# Substitutions in an antibody Fv directed at an AbrB/MazE/SpoVT family protein

The target was a bacterial AbrB/MazE/SpoVT family DNA-binding domain-containing protein: MIDGSGRMEFDDVEVIRDANLILMCRVGTKVVAVPPLRMLPGTTIARMGDRGRLVLPREVALNLGLV

The starting Fv, with heavy (HC) and light (LC) chains each numbered sequentially, was: VH: QVQLQQWGAGLLKPSETLSLTCAVYGGSFSGYLWSWIRQPPGKGLEWIGEILPHIVLSYNPSLKSRVTMSVDTSKNQFSLKVSSVTAADTAVYFCARTDFEALAIDVWGKGTTVTVSS VL: QSVLTQPPSASGTPGQRVSISCSGSSSNIGAESVWWYQQLPGTAPKLLIFSNKKRPSGVPDRFSGSKSGTSASLAISGLRSEDEADYYCAAWDNILKMTVFGTGTKVTVL

Structure prediction before any mutation:
Amino acid sequence: MIDGSGRMEFDDVEVIRDANLILMCRVGTKVVAVPPLRMLPGTTIARMGDRGRLVLPREVALNLGLV
Amino acid sequence: QVQLQQWGAGLLKPSETLSLTCAVYGGSFSGYLWSWIRQPPGKGLEWIGEILPHIVLSYNPSLKSRVTMSVDTSKNQFSLKVSSVTAADTAVYFCARTDFEALAIDVWGKGTTVTVSS
Amino acid sequence: QSVLTQPPSASGTPGQRVSISCSGSSSNIGAESVWWYQQLPGTAPKLLIFSNKKRPSGVPDRFSGSKSGTSASLAISGLRSEDEADYYCAAWDNILKMTVFGTGTKVTVL
Repeated sequence: MIDGSGRMEFDDVEVIRDANLILMCRVGTKVVAVPPLRMLPGTTIARMGDRGRLVLPREVALNLGLV
Repeated sequence: QVQLQQWGAGLLKPSETLSLTCAVYGGSFSGYLWSWIRQPPGKGLEWIGEILPHIVLSYNPSLKSRVTMSVDTSKNQFSLKVSSVTAADTAVYFCARTDFEALAIDVWGKGTTVTVSS
Repeated sequence: QSVLTQPPSASGTPGQRVSISCSGSSSNIGAESVWWYQQLPGTAPKLLIFSNKKRPSGVPDRFSGSKSGTSASLAISGLRSEDEADYYCAAWDNILKMTVFGTGTKVTVL
């Protein structure tokens, strides 16, 4: 999940709610509130119902409890 | 064991700014959404808005021009301001926590009665 | 402004079953999970049902929830005097981007 660039990638992420300035995303067994402004290039999810890749700075992923 | 303690001025004149604060005890402040809900006397619940620390999320569209929410992470507190109050803003105001797993408000403060004189 | 419609009142005698309807739309109940809150007189609301039918720890199983289409229902079986309260449904509205509450139902135990 860490690629050595300070980035973390998560596959099979589902957007389950679009709450304006955040997306509520299911990542594995967790639901987290992800600000789209903190998503990095390579992210394929954008709106309610999307399923795909989420790329975050390592610090954001840690603060969200994804690692 | 998570407890929300809220306070603020209870009696206001028209055109004043309502200001309420909510402190979080016995649990994590981060990792949740925090919100304000109000209930006019004898009436139902009205959602005001929600906030994630360091990001302002959304406000009820009918109120958004007068509503500001803010966070003080060093004190585990979040606040509500409603500007230009009228008698229609008289209500009990609740702060609340939204659990990410349930996607529901699961913890409520005890409420603060705010009266705007007519 | 309420977006979800509930009957204003419901009543029953001890031991009876009382049901409360909640009518919404495709942007809220039709697309999102439903919650129910119990508000005892003079107190803050308490989460009673989430995810349409799940009960938090400490909520008796005589409270049950269901959802069909754009409507939801709360049922109280074995009605008791302590169930006399206001009940509100709630859901996220994915067009308004806000939580919407029902109009509220006052349950009276006769």

All structures and outcomes described here were computed rather than measured.

## CDR-H1, CDR-L3 and CDR-H2 around the target loop

The first variant carried HC Leu33Asp in CDR-H1, where the leucine grazed target Ile22. The substitution lowered predicted affinity, and the starting design remained the current lead. No reliable binding pose emerged, possibly because a carboxylate is costly to bury beside a nonpolar side chain.

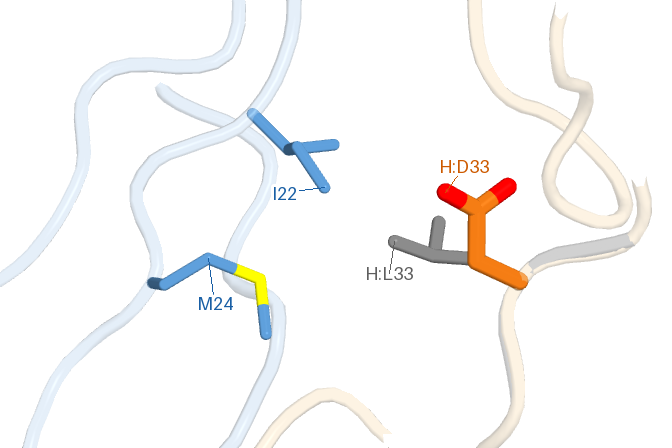
HC Leu33Asp is overlaid on the earlier pose near target Ile22 and Met24, with the old side chain gray, the new one orange and target residues blue. Each close-up shows one of several predicted models, with close polar atoms joined by dashes; the discussion ignores those that don't recur across predictions.

LC Trp92Leu replaced a CDR-L3 tryptophan that rested against target Arg17 and Ala19. With leucine in place, the binder was predicted to underperform the current lead. Its placement on the target became uncertain, suggesting that a small branched side chain could not replace a flat ring against the arginine.

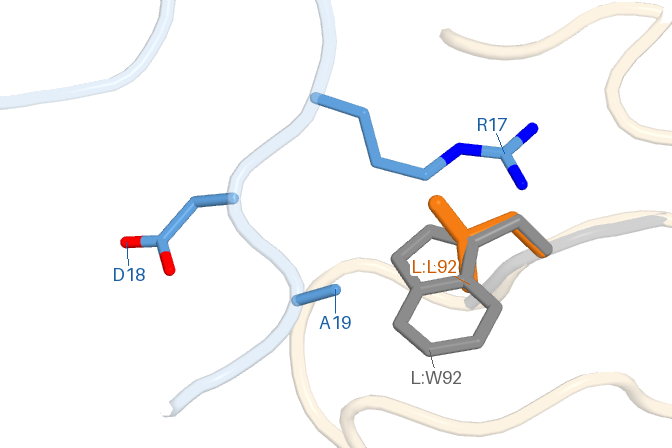
LC Trp92Leu is overlaid on the earlier pose with target Arg17, Asp18 and Ala19.

HC Val56Glu changed a CDR-H2 residue in marginal contact with target Leu21. The variant's modelled affinity appeared about the same as that of the current lead, and valine was retained. The glutamate lay against target Leu21, and HC Ile55 gained contact with target Ile22. This position may have been exposed enough to leave the charge in water.

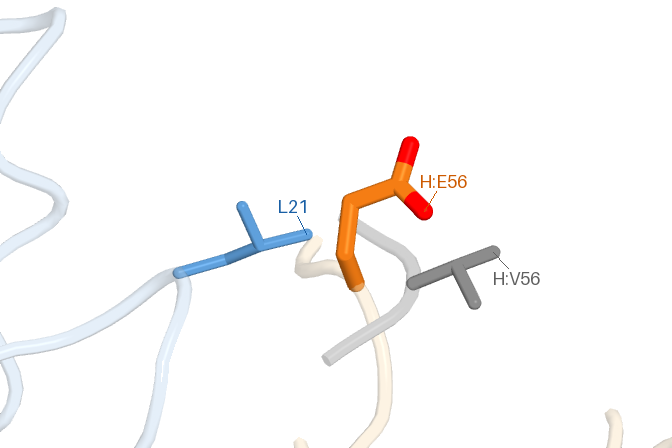
HC Val56Glu is shown beside target Leu21.

## CDR-H3 and CDR-L3 along the target backbone

HC Glu101His replaced a CDR-H3 glutamate that lay against target Val31 and hydrogen-bonded to its backbone. In this case, predicted binding got worse. The complex could not be modelled with confidence, perhaps because histidine lacked the reach or charge to reproduce the glutamate's interactions.

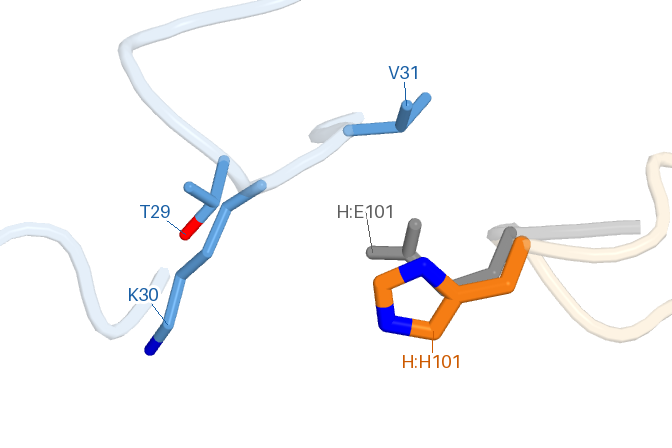
HC Glu101His is superimposed on the earlier pose with target Thr29, Lys30 and Val31.

LC Trp92Tyr exchanged the tryptophan lying on target Arg17 and Ala19 for a phenol ring. Introducing it improved predicted binding, and the variant became the current lead. Tyrosine gave up target Ala19 but stayed against Arg17 and hydrogen-bonded to the backbone of Asp18. Elsewhere, HC Glu101 gained a salt bridge to target Arg26. Tyrosine probably suited this site by combining an aromatic face with a hydroxyl available for hydrogen bonding.

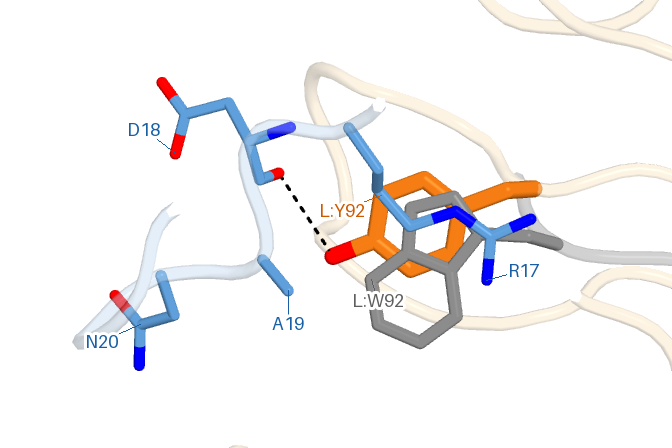
LC Trp92Tyr is shown with target Arg17, Asp18, Ala19 and Asn20.

## CDR-H3 on the target strands

HC Phe100Pro replaced a ring that covered target Met24, Val31, Val32 and Ala33 in the current lead. The substitution sharply lowered predicted affinity. No dependable pose was obtained. Proline presumably left this hydrophobic patch uncovered and may also have distorted the loop.

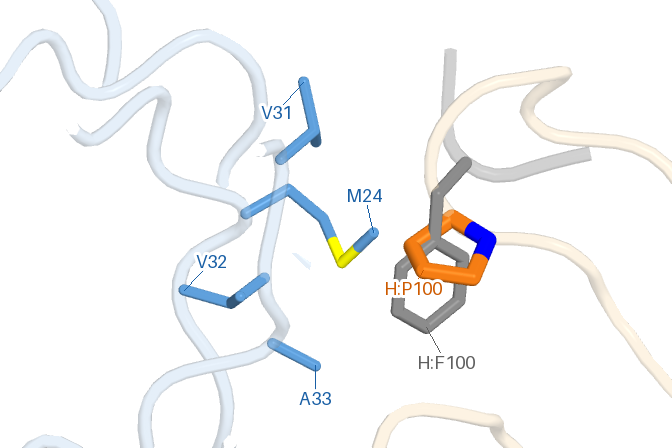
HC Phe100Pro is shown with target Met24, Val31, Val32 and Ala33.

HC Phe100Leu put an aliphatic side chain in place of the same ring. With leucine there, the binder fell far short of the current lead in predicted binding. Its pose was uncertain, which suggested that hydrophobicity alone was insufficient and that the patch needed the breadth of a ring.

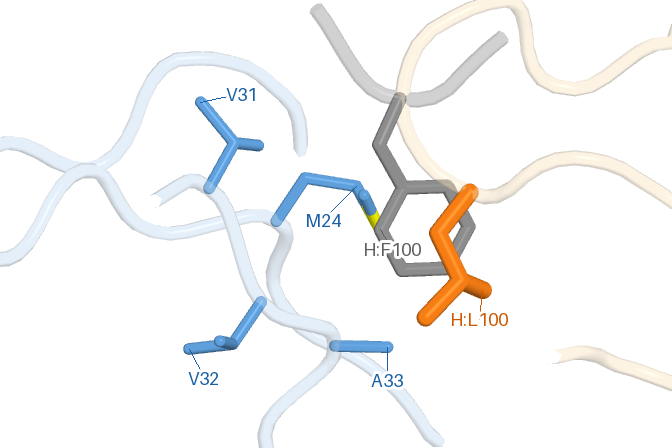
HC Phe100Leu is shown against target Met24, Val31, Val32 and Ala33.

The next variant combined HC Phe100Pro, at that patch, with LC Glu32Gln, which neutralized a CDR-L1 glutamate salt-bridged to target Arg17. Its computed affinity appeared far lower than that of the current lead. Contacts could not be assigned reliably. Because the proline alone had caused a large decline, the result said little about the glutamine.

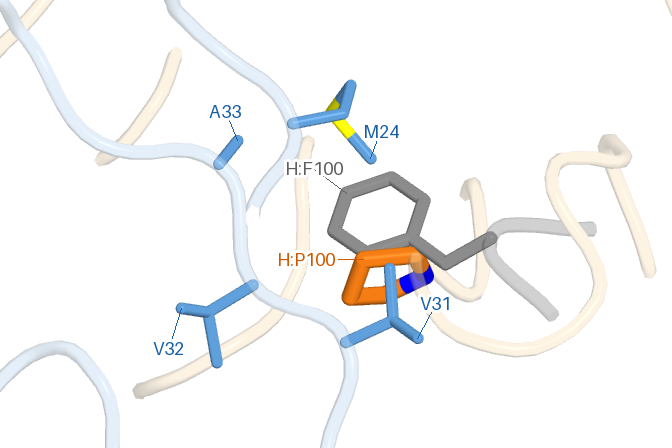
HC Phe100Pro, one of this variant's substitutions, is shown with target Met24, Val31, Val32 and Ala33.

HC Phe100Pro was also paired with HC Ile105Met, at a CDR-H3 position with no persistent target contact. For this pair, predicted binding got much worse. Again no credible pose emerged, so methionine evidently did not compensate for the missing ring.

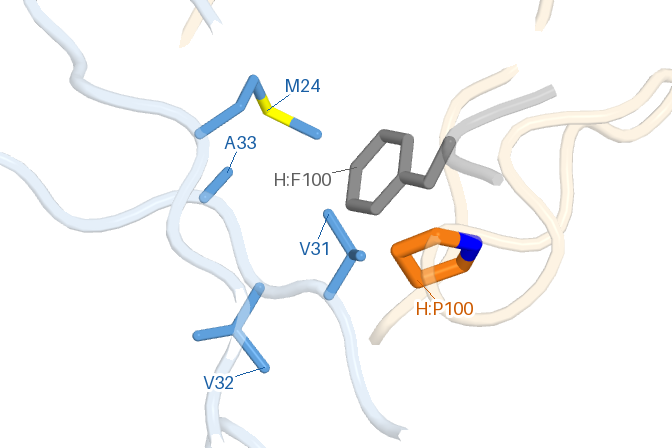
The HC Phe100Pro site of this pair is shown beside target Met24, Val31, Val32 and Ala33.

## CDR-H2 beside target Ile22

HC Leu52Phe and HC His54Glu were made together. The leucine had rested on target Ile22, whereas the histidine had no consistent partner. Introducing both produced a decline in predicted binding. The pose was poorly defined. Crowding by the larger ring or an unfavorable new charge could have contributed, but neither substitution was tested alone.

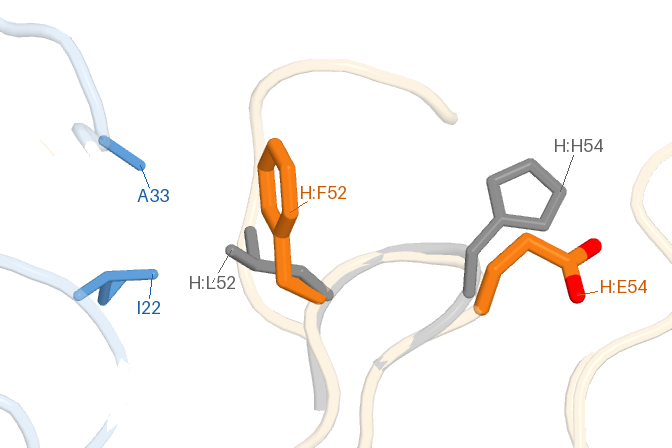
HC Leu52Phe and HC His54Glu are overlaid on the earlier pose with target Ile22 and Ala33.

## The surroundings of target Arg17

HC Leu103Arg was combined with LC Tyr92Asn. The CDR-H3 leucine had nestled against target Ile16, Arg17 and Met24, with a backbone hydrogen bond to Arg17, while the tyrosine had engaged target Arg17 and the Asp18 backbone. Together, the substitutions greatly lowered predicted affinity. The binder could not be placed reliably. A positive charge near target Arg17 and the loss of an aromatic face were both plausible causes.

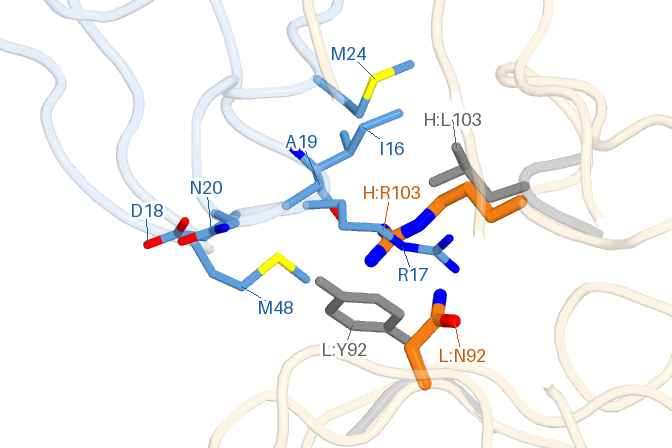
HC Leu103Arg and LC Tyr92Asn are superimposed on the earlier pose with target Ile16 through Asn20, Met24 and Met48.

HC Leu103Asp changed only the leucine that contacted target Ile16, Arg17 and Met24. With aspartate in place, the binder was predicted to underperform the current lead by a wide margin. No trustworthy pose was found. Despite the nearby arginine, this site seemed to require nonpolar bulk, which a short carboxylate could not provide.

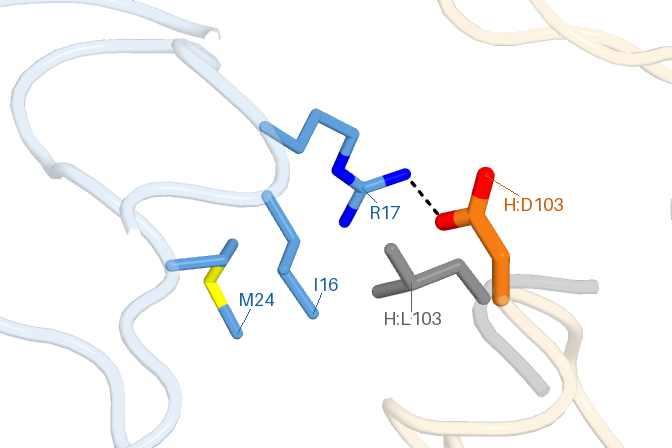
HC Leu103Asp is shown with target Ile16, Arg17 and Met24.

## CDR-H3 and CDR-L1

HC Phe100Met placed a flexible thioether where the ring had covered target Met24 and Val31 through Ala33. The variant's modelled affinity appeared far below that of the current lead. Its binding geometry was unresolved. As with leucine, the likely shortcoming was the absence of a broad, rigid surface.

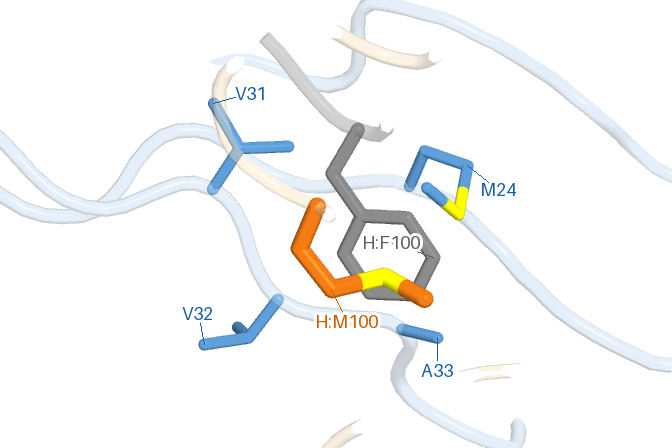
HC Phe100Met is shown near target Met24, Val31, Val32 and Ala33.

LC Glu32Trp replaced the glutamate that formed a salt bridge with target Arg17. Here, predicted binding got much worse. The complex had no well-supported pose. The indole may have been too bulky for the site, although this variant could not separate added size from lost charge.

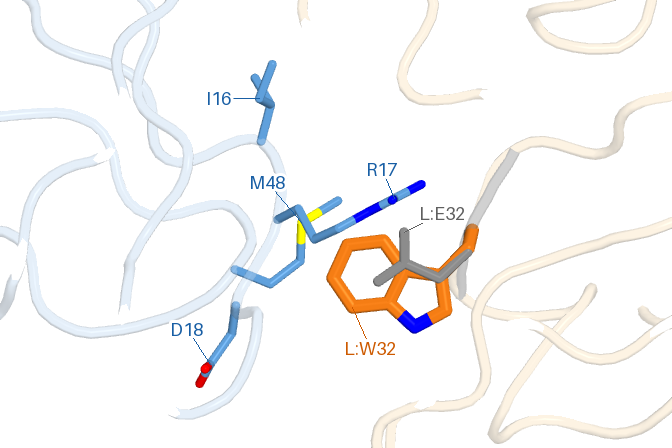
LC Glu32Trp is overlaid on the earlier pose with target Ile16, Arg17, Asp18 and Met48.

HC Asp99Pro altered a CDR-H3 residue that made no sustained contact with the target. Introducing it gave an improvement in predicted binding, and it joined LC Trp92Tyr in the current lead. Proline made no sustained contact either, and the salt bridges from HC Glu101 to target Arg26 and from LC Glu32 to target Arg17 disappeared. The contacts therefore did not explain the gain. Proline may have stiffened the loop in a shape suited to presenting HC Phe100.

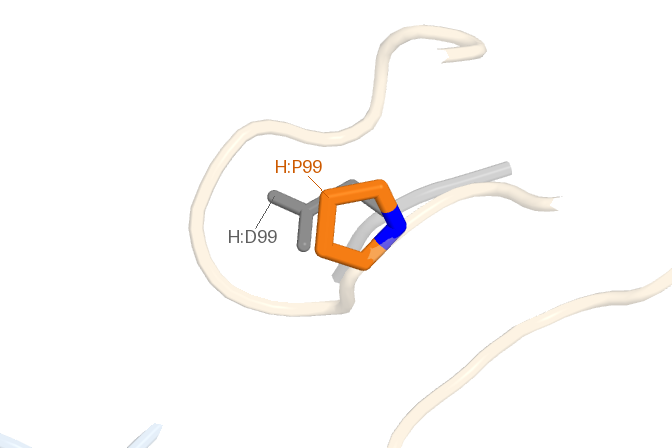
HC Asp99Pro is shown with no target residue close enough to be drawn.

## The target loop, the strands and Met48

HC Leu57Lys was paired with HC Phe100Tyr. The CDR-H2 leucine had contacted target Ile22 and made a backbone hydrogen bond to Asn20, while the phenylalanine had covered the hydrophobic strand patch. The pair lowered predicted affinity and was not kept. Tyrosine preserved the ring's contacts, but lysine only brushed target Asn20. HC Ile55 lost target Leu21, and LC Tyr92 lost its hydrogen bond to target Asp18. Meanwhile, HC Val56 met target Leu21, HC Glu101 met target Val31, and LC Glu32 regained its salt bridge. These changes pointed toward the lysine, although a cost from the tyrosine hydroxyl could not be excluded.

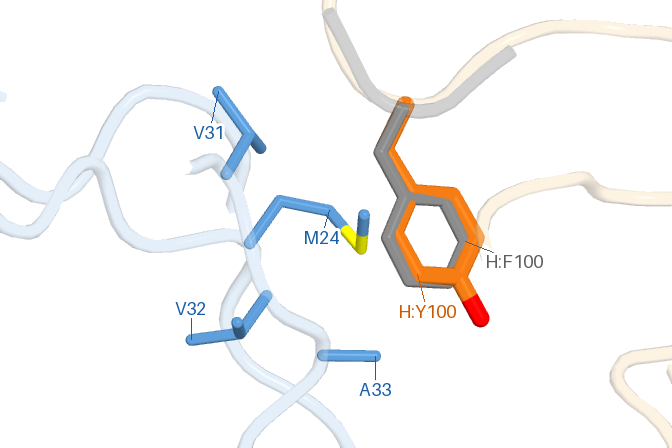
HC Phe100Tyr is shown with target Met24, Val31, Val32 and Ala33.

LC Ala31Ile enlarged a CDR-L1 residue that scarcely reached target Met48. With isoleucine in place, the binder was predicted to outperform the current lead and replaced it. The new side chain settled against target Met48, probably burying more of the nonpolar methionine than alanine could.

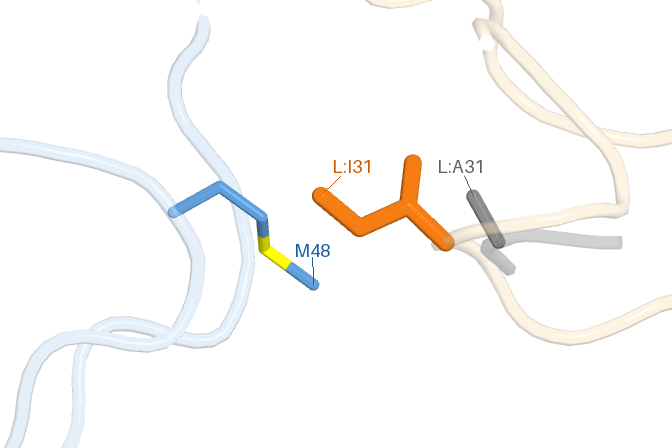
LC Ala31Ile is shown beside target Met48.

HC Ser58Gln was combined with LC Glu32Gln. The CDR-H2 serine had no stable target contact, and the glutamate by then only skimmed target Ile16, Arg17 and Met48. The variant's computed affinity appeared higher than that of the current lead, and both substitutions were kept. HC Gln58 lightly touched target Asn20, and LC Gln32 lay against target Met48. LC Tyr92 gained packing against target Asp18, while LC Lys97 lost a hydrogen bond to that residue's backbone. A neutral amide may have suited the methionine better than a carboxylate, but neither substitution could be credited separately.

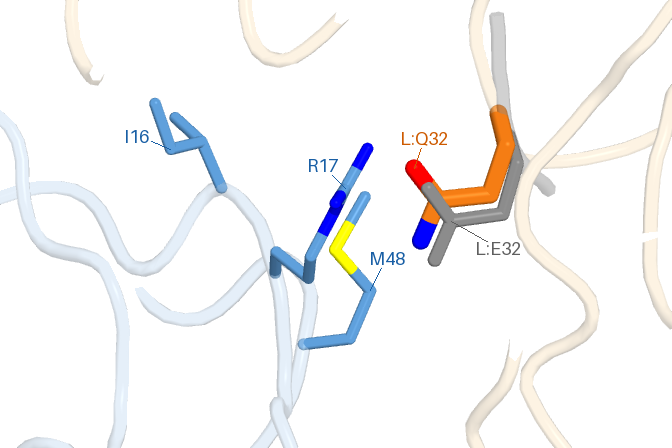
LC Glu32Gln is shown with target Ile16, Arg17 and Met48.

## The interface as a whole

The best design carried HC Ser58Gln and Asp99Pro together with LC Ala31Ile, Glu32Gln and Trp92Tyr. It was predicted to bind far better than the starting Fv, and its interface was modelled with confidence.

Its sequence was: VH: QVQLQQWGAGLLKPSETLSLTCAVYGGSFSGYLWSWIRQPPGKGLEWIGEILPHIVLQYNPSLKSRVTMSVDTSKNQFSLKVSSVTAADTAVYFCARTPFEALAIDVWGKGTTVTVSS VL: QSVLTQPPSASGTPGQRVSISCSGSSSNIGIQSVWWYQQLPGTAPKLLIFSNKKRPSGVPDRFSGSKSGTSASLAISGLRSEDEADYYCAAYDNILKMTVFGTGTKVTVL

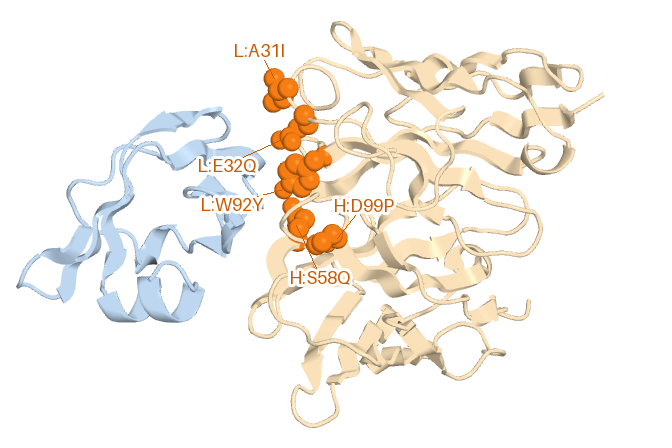
The whole final complex is shown with the target pale blue, the binder pale orange and side chains that differ from the start as orange spheres.

The predictions favored a hydrophobic core built from CDR-H3, with phenylalanine at HC 100 over target Met24 and Val31 through Ala33, and leucine at HC 103 against target Ile16, Arg17 and Met24. Proline was favored at HC 99, possibly for loop shape. Beside this core, HC Leu52, Ile55 and Leu57 supplied aliphatic contacts to target Leu21 and Ile22, and HC Leu57 made a backbone hydrogen bond to target Asn20.

On the light chain, the predictions favored tyrosine at LC 92 against target Arg17 and Asp18, with LC Lys97 salt-bridged to that aspartate. Near target Met48 they favored isoleucine at LC 31 and, as part of a pair, glutamine at LC 32, although it was LC Gln32 and Asn94 that contacted the methionine in the final model.

The predictions disfavored nonaromatic residues at HC 100, charge at HC 103, aspartate at HC 33, histidine at HC 101, leucine at LC 92 and tryptophan at LC 32. Overall, they favored well-fitted nonpolar and aromatic side chains supported by backbone hydrogen bonds, while salt bridges to target Arg17 and Arg26 appeared dispensable.